A protein surface where a helix lies beside β-strands poses a mixed chemical problem. Greasy side chains favor burial, while the charges and backbone groups among them give up their water only at a cost. The site considered here, on an antibiotic biosynthesis monooxygenase from Bacillales, was such a surface, and the binder was a nanobody of 115 residues.

The target sequence: MFISQACFEGDKIIEHKIITKLQKTMKETIDVEGLLSTDCWLKENKDRVEYVFVAKWKSKDHFKKWVSREEHVEEHKEMNKQKKQGSQEEVKINKTLRQYELVDLSSL

The starting nanobody: QVQLVESGGALVQPGGSLRLSCAASGFTFPIYVSRWYRQAPGKEREWVAGMLNINGQTSYEDSVKGRFTISRDDARNTVYLQMNSLKPEDTAVYYCNVTAEKQYWGQGTQVTVSS

Computed backbone of the complex, before any changes:
Amino acid sequence: MFISQACFEGDKIIEHKIITKLQKTMKETIDVEGLLSTDCWLKENKDRVEYVFVAKWKSKDHFKKWVSREEHVEEHKEMNKQKKQGSQEEVKINKTLRQYELVDLSSL
Amino acid sequence: QVQLVESGGALVQPGGSLRLSCAASGFTFPIYVSRWYRQAPGKEREWVAGMLNINGQTSYEDSVKGRFTISRDDARNTVYLQMNSLKPEDTAVYYCNVTAEKQYWGQGTQVTVSS
Repeated sequence: MFISQACFEGDKIIEHKIITKLQKTMKETIDVEGLLSTDCWLKENKDRVEYVFVAKWKSKDHFKKWVSREEHVEEHKEMNKQKKQGSQEEVKINKTLRQYELVDLSSL
Repeated sequence: QVQLVESGGALVQPGGSLRLSCAASGFTFPIYVSRWYRQAPGKEREWVAGMLNINGQTSYEDSVKGRFTISRDDARNTVYLQMNSLKPEDTAVYYCNVTAEKQYWGQGTQVTVSS
């Protein structure tokens, strides 16, 4: 069993962009093979938000197959958007991906 | 026409309670996050409370935690701020803020806590 976390952090001014991305991710995880469950967590401060999309996978291979496709598509989309806008002062979404294996505490 | 209308601001004595309302209308996109801010005279606007609409998760600024409660009535498309144990330092204009396809602000409602 394998856990993935996609963390999106940024200024509240661009929160709608983060939420739009999370909604797209939720739609793209419908009926994904090996996906067992998803959750979304929020940490909120005065000016910043951090959303964490958490997915539980049957195996690391199911996760690798999914993340390779989704990250590539999103990376290409974001690069094209930035190039077209040419903005140097655009508020940025900080994206971090973290991966964990299940530990059976009863077996330690 | 998108509108946020706050109401319920009043003059109250220290230790009193108020419930603020923020009625949303004219939205063509879902409201994802609802928040309350306040601005005291001569001070910067500060965040007070927030709620993520999809799961109801709430968060509060430290000085109001345990005294204020944010909630929502989906049927009325209205967000509330229940304010208990009010103090003079809670005196401010309270603003509703929501995140839909962008951020929207209400016009504010005055809360005054004075003896």

All structures and binding effects described here were predicted by computer, and none was measured at the bench. In each round, a script made substitutions in the parent, meaning the best design up to that point. Residues were numbered sequentially along each chain, without an antibody numbering scheme.

In round 1, Y32→L/R35→S/L52→F was computed against the starting parent and came out negative for binding. It removed a ring and a positive charge from the first binding loop, CDR1, and added a ring to CDR2. Neither design could be placed reliably on the target, so no contacts explained the difference.

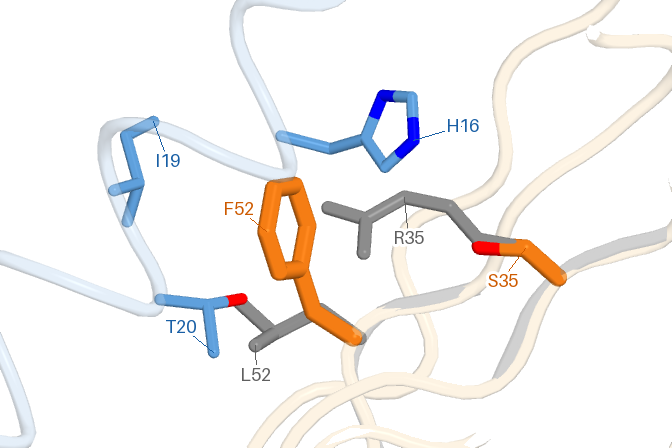
R35→S/L52→F near target H16, I19 and T20, with the parent laid onto the variant's pose (old side chains gray, new ones orange, target residues blue). Throughout, dashed lines are the polar contacts of just the one model drawn; the text counts only contacts that most of the models share.

Modelling Y32→F/I54→V/Q57→L in round 2 suggested poorer binding. The substitutions removed a hydroxyl, shortened a branched side chain and exchanged an amide for a hydrocarbon. The nanobody's position remained uncertain, and so did the cause.

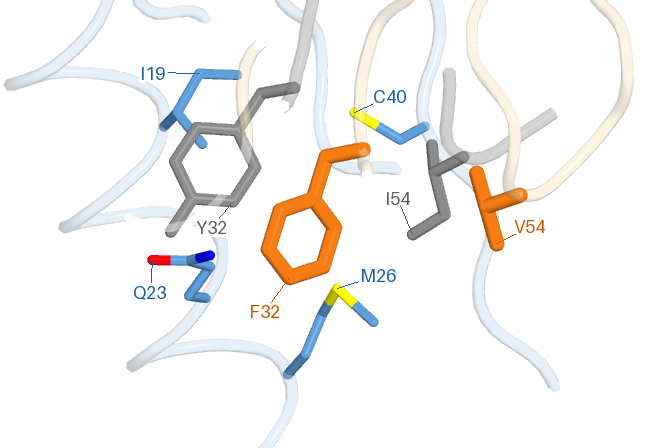
Y32→F/I54→V with target I19, Q23, M26 and C40.

With R35→V/S59→N/A100→Q in round 3, predicted binding went down. A small hydrophobic residue replaced the arginine, and CDR2 and CDR3 each gained an amide. Again there was no dependable complex to interpret.

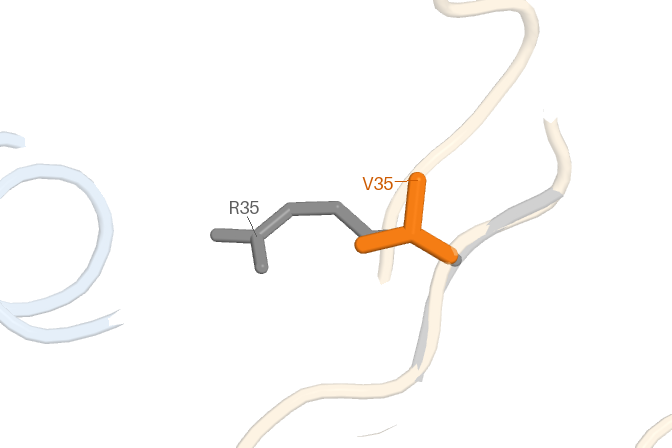
R35→V, with the parent laid onto the variant's pose and no target residue near enough to draw.

Round 4 tried V33→L/L52→F/E101→L, a predicted loser for binding. Two hydrophobic side chains grew and an acid became leucine, but the greasier loops found no settled placement. The starting design remained the parent.

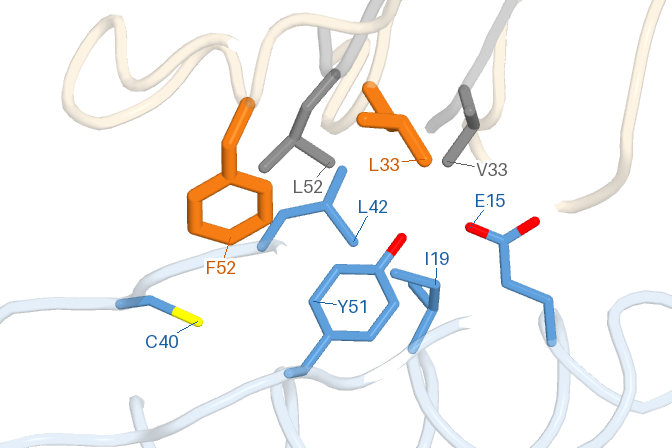
V33→L/L52→F with target E15, I19, C40, L42 and Y51.

Following Y32→F/S59→N/A100→T in round 5, the target was expected to be bound far better than by the parent. A well-defined complex now emerged. Binder F32 nestled against target I19, L22 and Q23 on the helix and Y51 on a strand. Binder N59 hydrogen-bonded to the backbone of target L42 and rested against target E44, while binder T100 only grazed target I19.

A ring on the helix and an amide on the strand plausibly anchored both parts of the site. Yet Y32→F and S59→N had each appeared in a losing variant, so neither could take the credit alone. All three substitutions were carried forward.

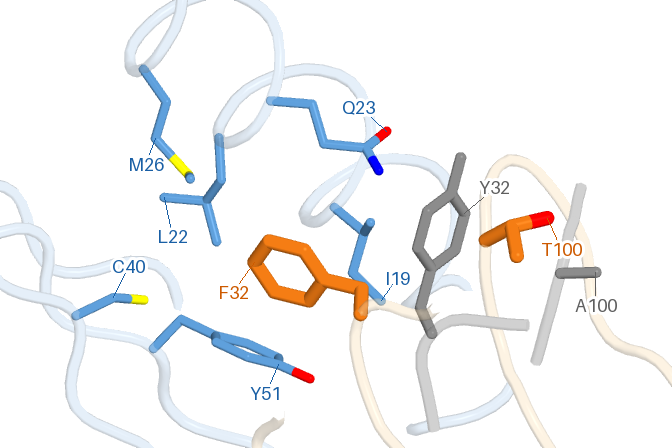
Y32→F/A100→T with target I19, L22, Q23, M26, C40 and Y51.

In round 6, G50→H/N55→I/T99→P was computed against this new parent and was strongly negative for binding, with no reliable placement. Binder N55 had hydrogen-bonded to target D39 and the backbone of target C40, which an isoleucine side chain cannot do. Histidine also added bulk where binder G50 had brushed target E44, and proline constrained the backbone where binder T99 had leaned on target I19. Any of these could have contributed.

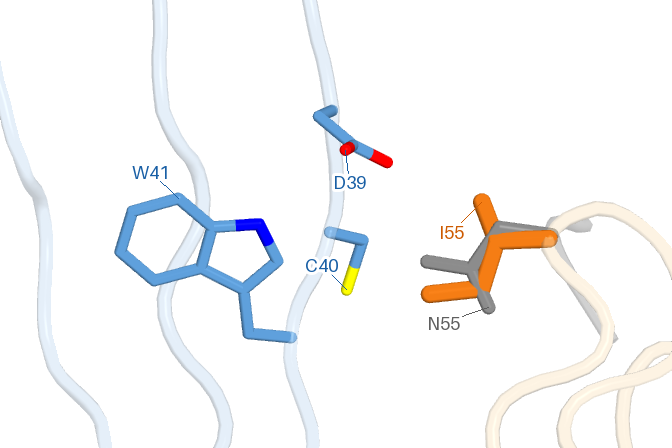
N55→I, laid onto the parent's pose, with target D39, C40 and W41.

Modelling R35→Y/I54→E/N55→P in round 7 suggested much poorer binding. Binder R35 had formed salt bridges with target E15 and E44, despite the nearby positive charge of target K12, and neutral tyrosine could not replace them. Glutamate put a charge where binder I54 had met the hydrophobic target M26, and proline removed the amide of binder N55. These mismatches probably explained why the complex became uncertain.

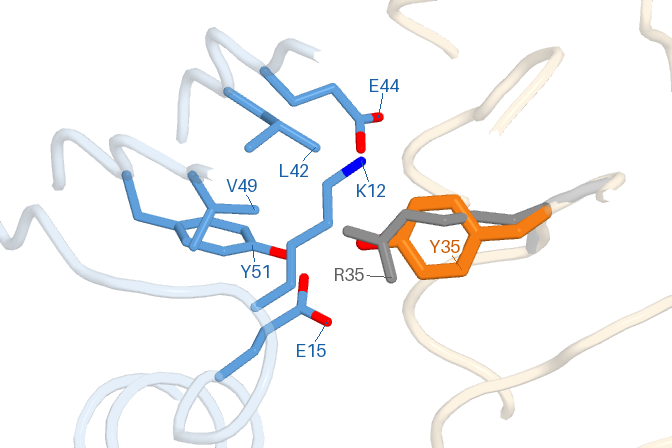
R35→Y, laid onto the parent's pose, with target K12, E15, L42, E44, V49 and Y51.

With F32→Y/R35→T/G50→A in round 8, predicted binding fell steeply and the placement became unreliable. Threonine was too short and uncharged to reproduce the salt bridges of binder R35. The hydroxyl restored at binder position 32 may have suited the largely nonpolar patch around target I19 and L22 poorly, and alanine added a methyl near target E44. Their effects could not be separated.

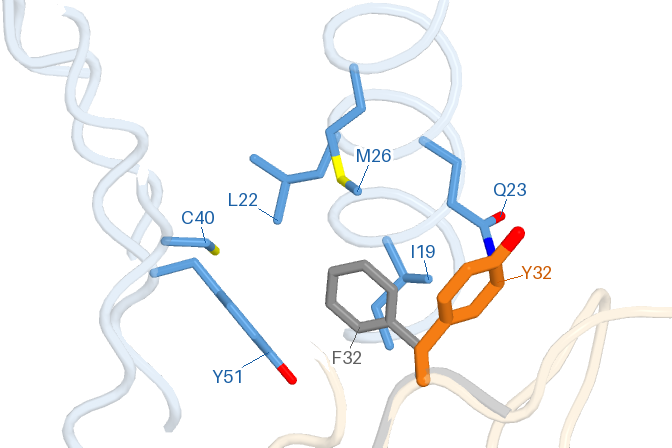
F32→Y, laid onto the parent's pose, with target I19, L22, Q23, M26, C40 and Y51.

Round 9 tried R35→H/Q57→H/Q103→L, a heavy loser in predicted binding that left no trustworthy complex. Histidine, shorter than arginine and mostly neutral, was probably a poor partner for the target's glutamates. The variant also gave up binder Q57, which had lain against target L42 and hydrogen-bonded to its backbone. Binder Q103 had only skimmed target K12 and E15.

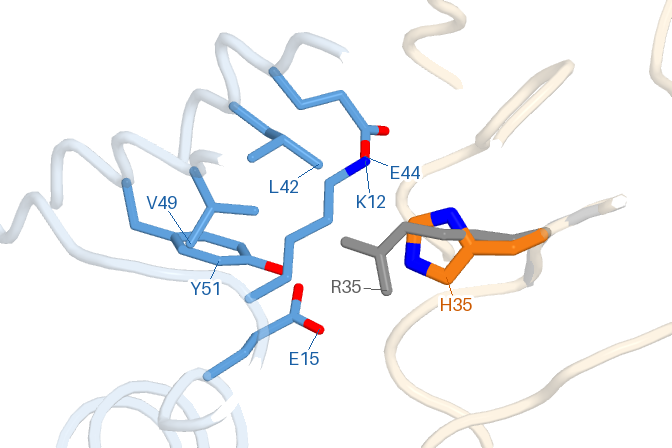
R35→H, laid onto the parent's pose, with target K12, E15, L42, E44, V49 and Y51.

Following V33→A/L52→I/I54→V in round 10, the target was expected to be bound far worse than by the parent. Binder L52 had fitted against target C40 and W41, binder I54 had met target M26, and binder V33 had lightly touched target E15, I19, L42 and Y51. All three stayed hydrophobic, yet the nanobody lost its defined position. This suggested that size and branching mattered even among similar side chains.

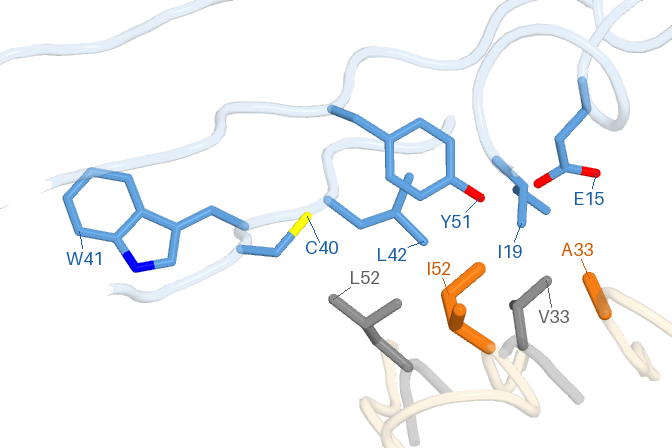
V33→A/L52→I with target E15, I19, C40, W41, L42 and Y51.

In round 11, P30→L/N53→S/T100→G was computed against the parent and came out positive for binding. Binder L30 reached target M26, whereas proline had made no lasting contact. Binder position 53 had no steady partner before or after, and G100 grazed target H16 as well as I19.

The neighboring contacts shifted too. Binder I31 settled against target I19 and L22 and gained a backbone hydrogen bond to target Q23, while binder F32 lost its packing against those same residues. Replacing the rigid proline may have let CDR1 rearrange along the helix, although that substitution was never tested alone. This variant became the parent.

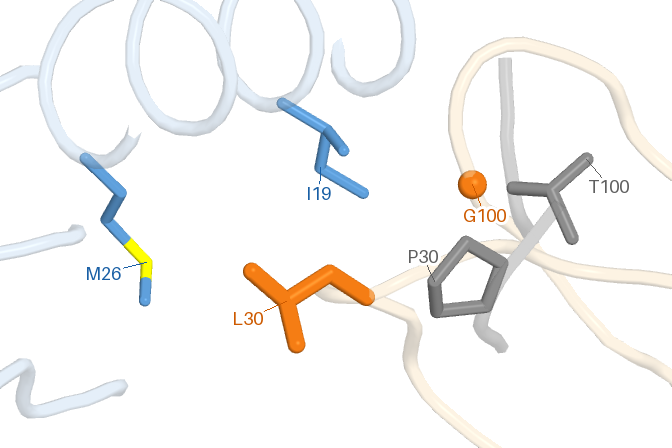
P30→L/T100→G with target I19 and M26.

Modelling V33→T/N59→S/G100→A in round 12 suggested much poorer binding and gave no dependable placement. Binder V33 by now sat against target L42, so threonine brought a hydroxyl into a hydrophobic contact. Serine may have been too short to keep the hydrogen bond from binder N59 to that leucine's backbone. Alanine added a methyl near target H16 and I19.

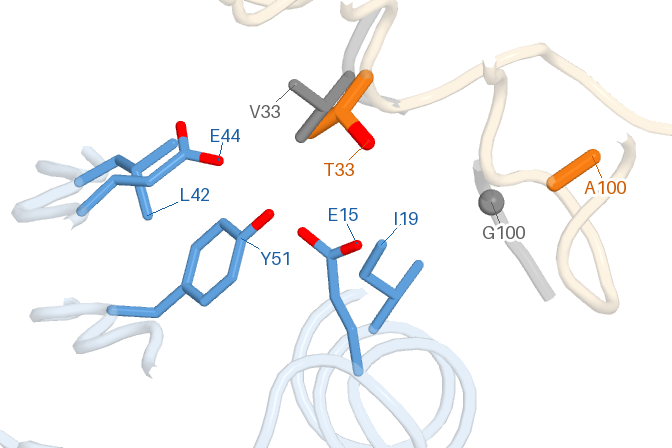
V33→T/G100→A with target E15, I19, L42, E44 and Y51.

With I54→M/Q57→V/N59→Y in round 13, predicted binding dropped sharply and the complex was no longer well defined. Binder Q57 and N59 had both hydrogen-bonded to the backbone of target L42. Valine had no polar group to offer, and tyrosine probably held its hydroxyl too far out. Methionine also changed the shape of binder position 54, which in this parent adjoined target C40.

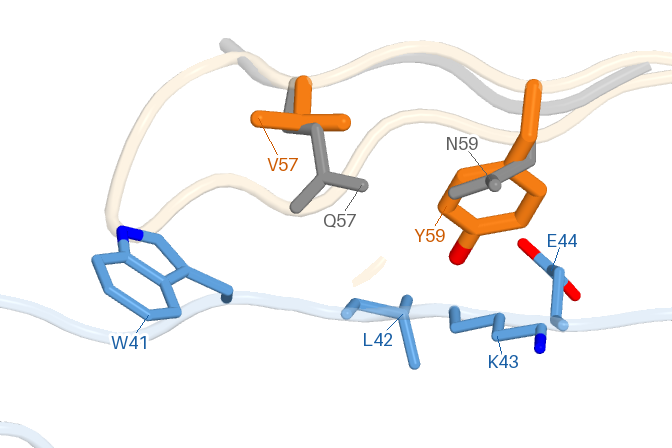
Q57→V/N59→Y, laid onto the parent's pose, with target W41, L42, K43 and E44.

Round 14 tried F29→W/Q57→N/T99→R, a predicted winner for binding. Binder N57 kept the packing and backbone hydrogen bond with target L42 and also met target W41, so the shorter amide appeared to reach well enough. Binder R99 lay against target E15 and I19, where threonine had engaged only E15. Its charge may have suited that glutamate, though no salt bridge was seen. Binder W29, like the phenylalanine before it, merely brushed target Q23.

Elsewhere, binder N59 gained packing against target K43 and a hydrogen bond to the backbone of target E44. Binder E101 gained a hydrogen bond to target T20, while binder I31 let go of target I19. The benefit could not be assigned to one substitution, and all three passed into the new parent.

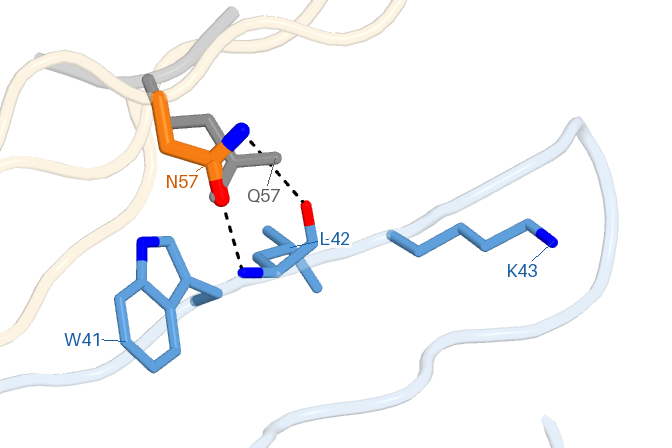
Q57→N with target W41, L42 and K43.

Following I31→F/N55→E/G100→A in round 15, the target was expected to be bound far worse than by the parent. Binder I31 had engaged target L22, Q23 and M26, but the larger phenylalanine found no stable contact. Binder E55 lost asparagine's hydrogen bonds and pressed a negative charge against target D39, which probably repelled it. Binder A100 only grazed target I19. The disruption spread, as binder I54, R99 and E101 lost their contacts with target C40, E15 and T20, respectively.

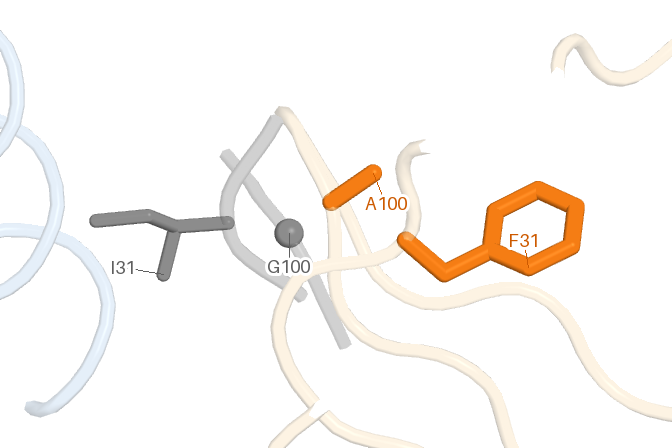
I31→F/G100→A, with the parent laid onto the variant's pose and no target residue near enough to draw.

In round 16, W29→L/N57→Y/N59→R was computed against the parent and was strongly negative for binding, leaving the placement uncertain. Binder W29 had made little contact, so the likelier cause lay with the two asparagines that followed the target strand from W41 to E44. Tyrosine and arginine can both donate hydrogen bonds, but they were probably too long to do so in the same geometry.

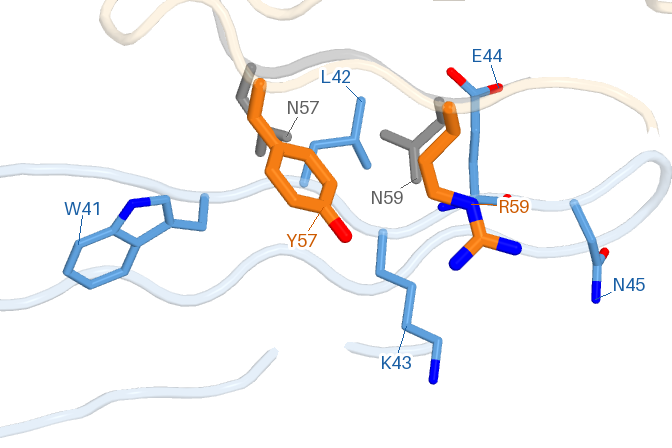
N57→Y/N59→R, laid onto the parent's pose, with target W41, L42, K43, E44 and N45.

The best design overall came from round 14 and carried F29→W/P30→L/Y32→F/N53→S/Q57→N/S59→N/T99→R/A100→G. It was predicted to bind far better than the starting nanobody, through a confidently modelled interface.

Its sequence: QVQLVESGGALVQPGGSLRLSCAASGFTWLIFVSRWYRQAPGKEREWVAGMLSINGNTNYEDSVKGRFTISRDDARNTVYLQMNSLKPEDTAVYYCNVRGEKQYWGQGTQVTVSS

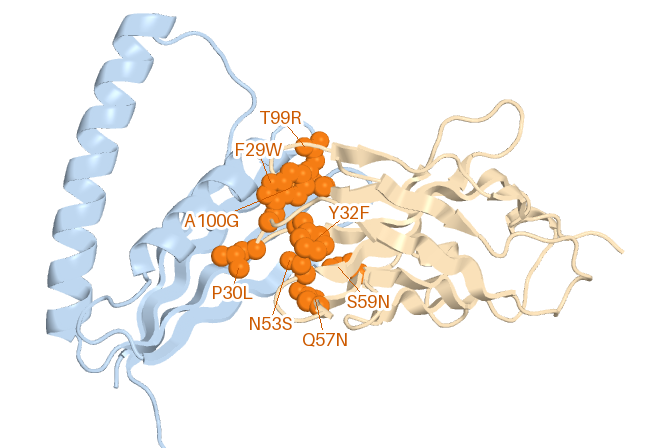
The whole final complex, with the target pale blue, the binder pale orange and the side chains that differ from the start as orange spheres.

Along the target strand from D39 to E44, the predictions favored short amides interspersed with aliphatic side chains. Binder N55, N57 and N59 hydrogen-bonded to the target backbone, with N55 also engaging target D39, while binder V33, L52 and I54 covered target C40, W41 and L42. The nanobody's framework residue W47 hydrogen-bonded to target E44 and extended the contact to target N45 and K46.

Between strand and helix, the predictions favored arginine at binder position 35, bridging target E15 and E44. On the helix, they favored binder I31 against target L22, Q23 and M26, the long binder R99 across target E15 and I19, and binder E101 as a hydrogen-bond partner for target T20.

Because substitutions always came in groups, these preferences remained inferences. With that caution, the predictions argued against removing binder R35, placing an acid opposite target D39, replacing the strand-facing amides with bulky or nonpolar residues, and trimming or enlarging the aliphatic side chains that already fitted.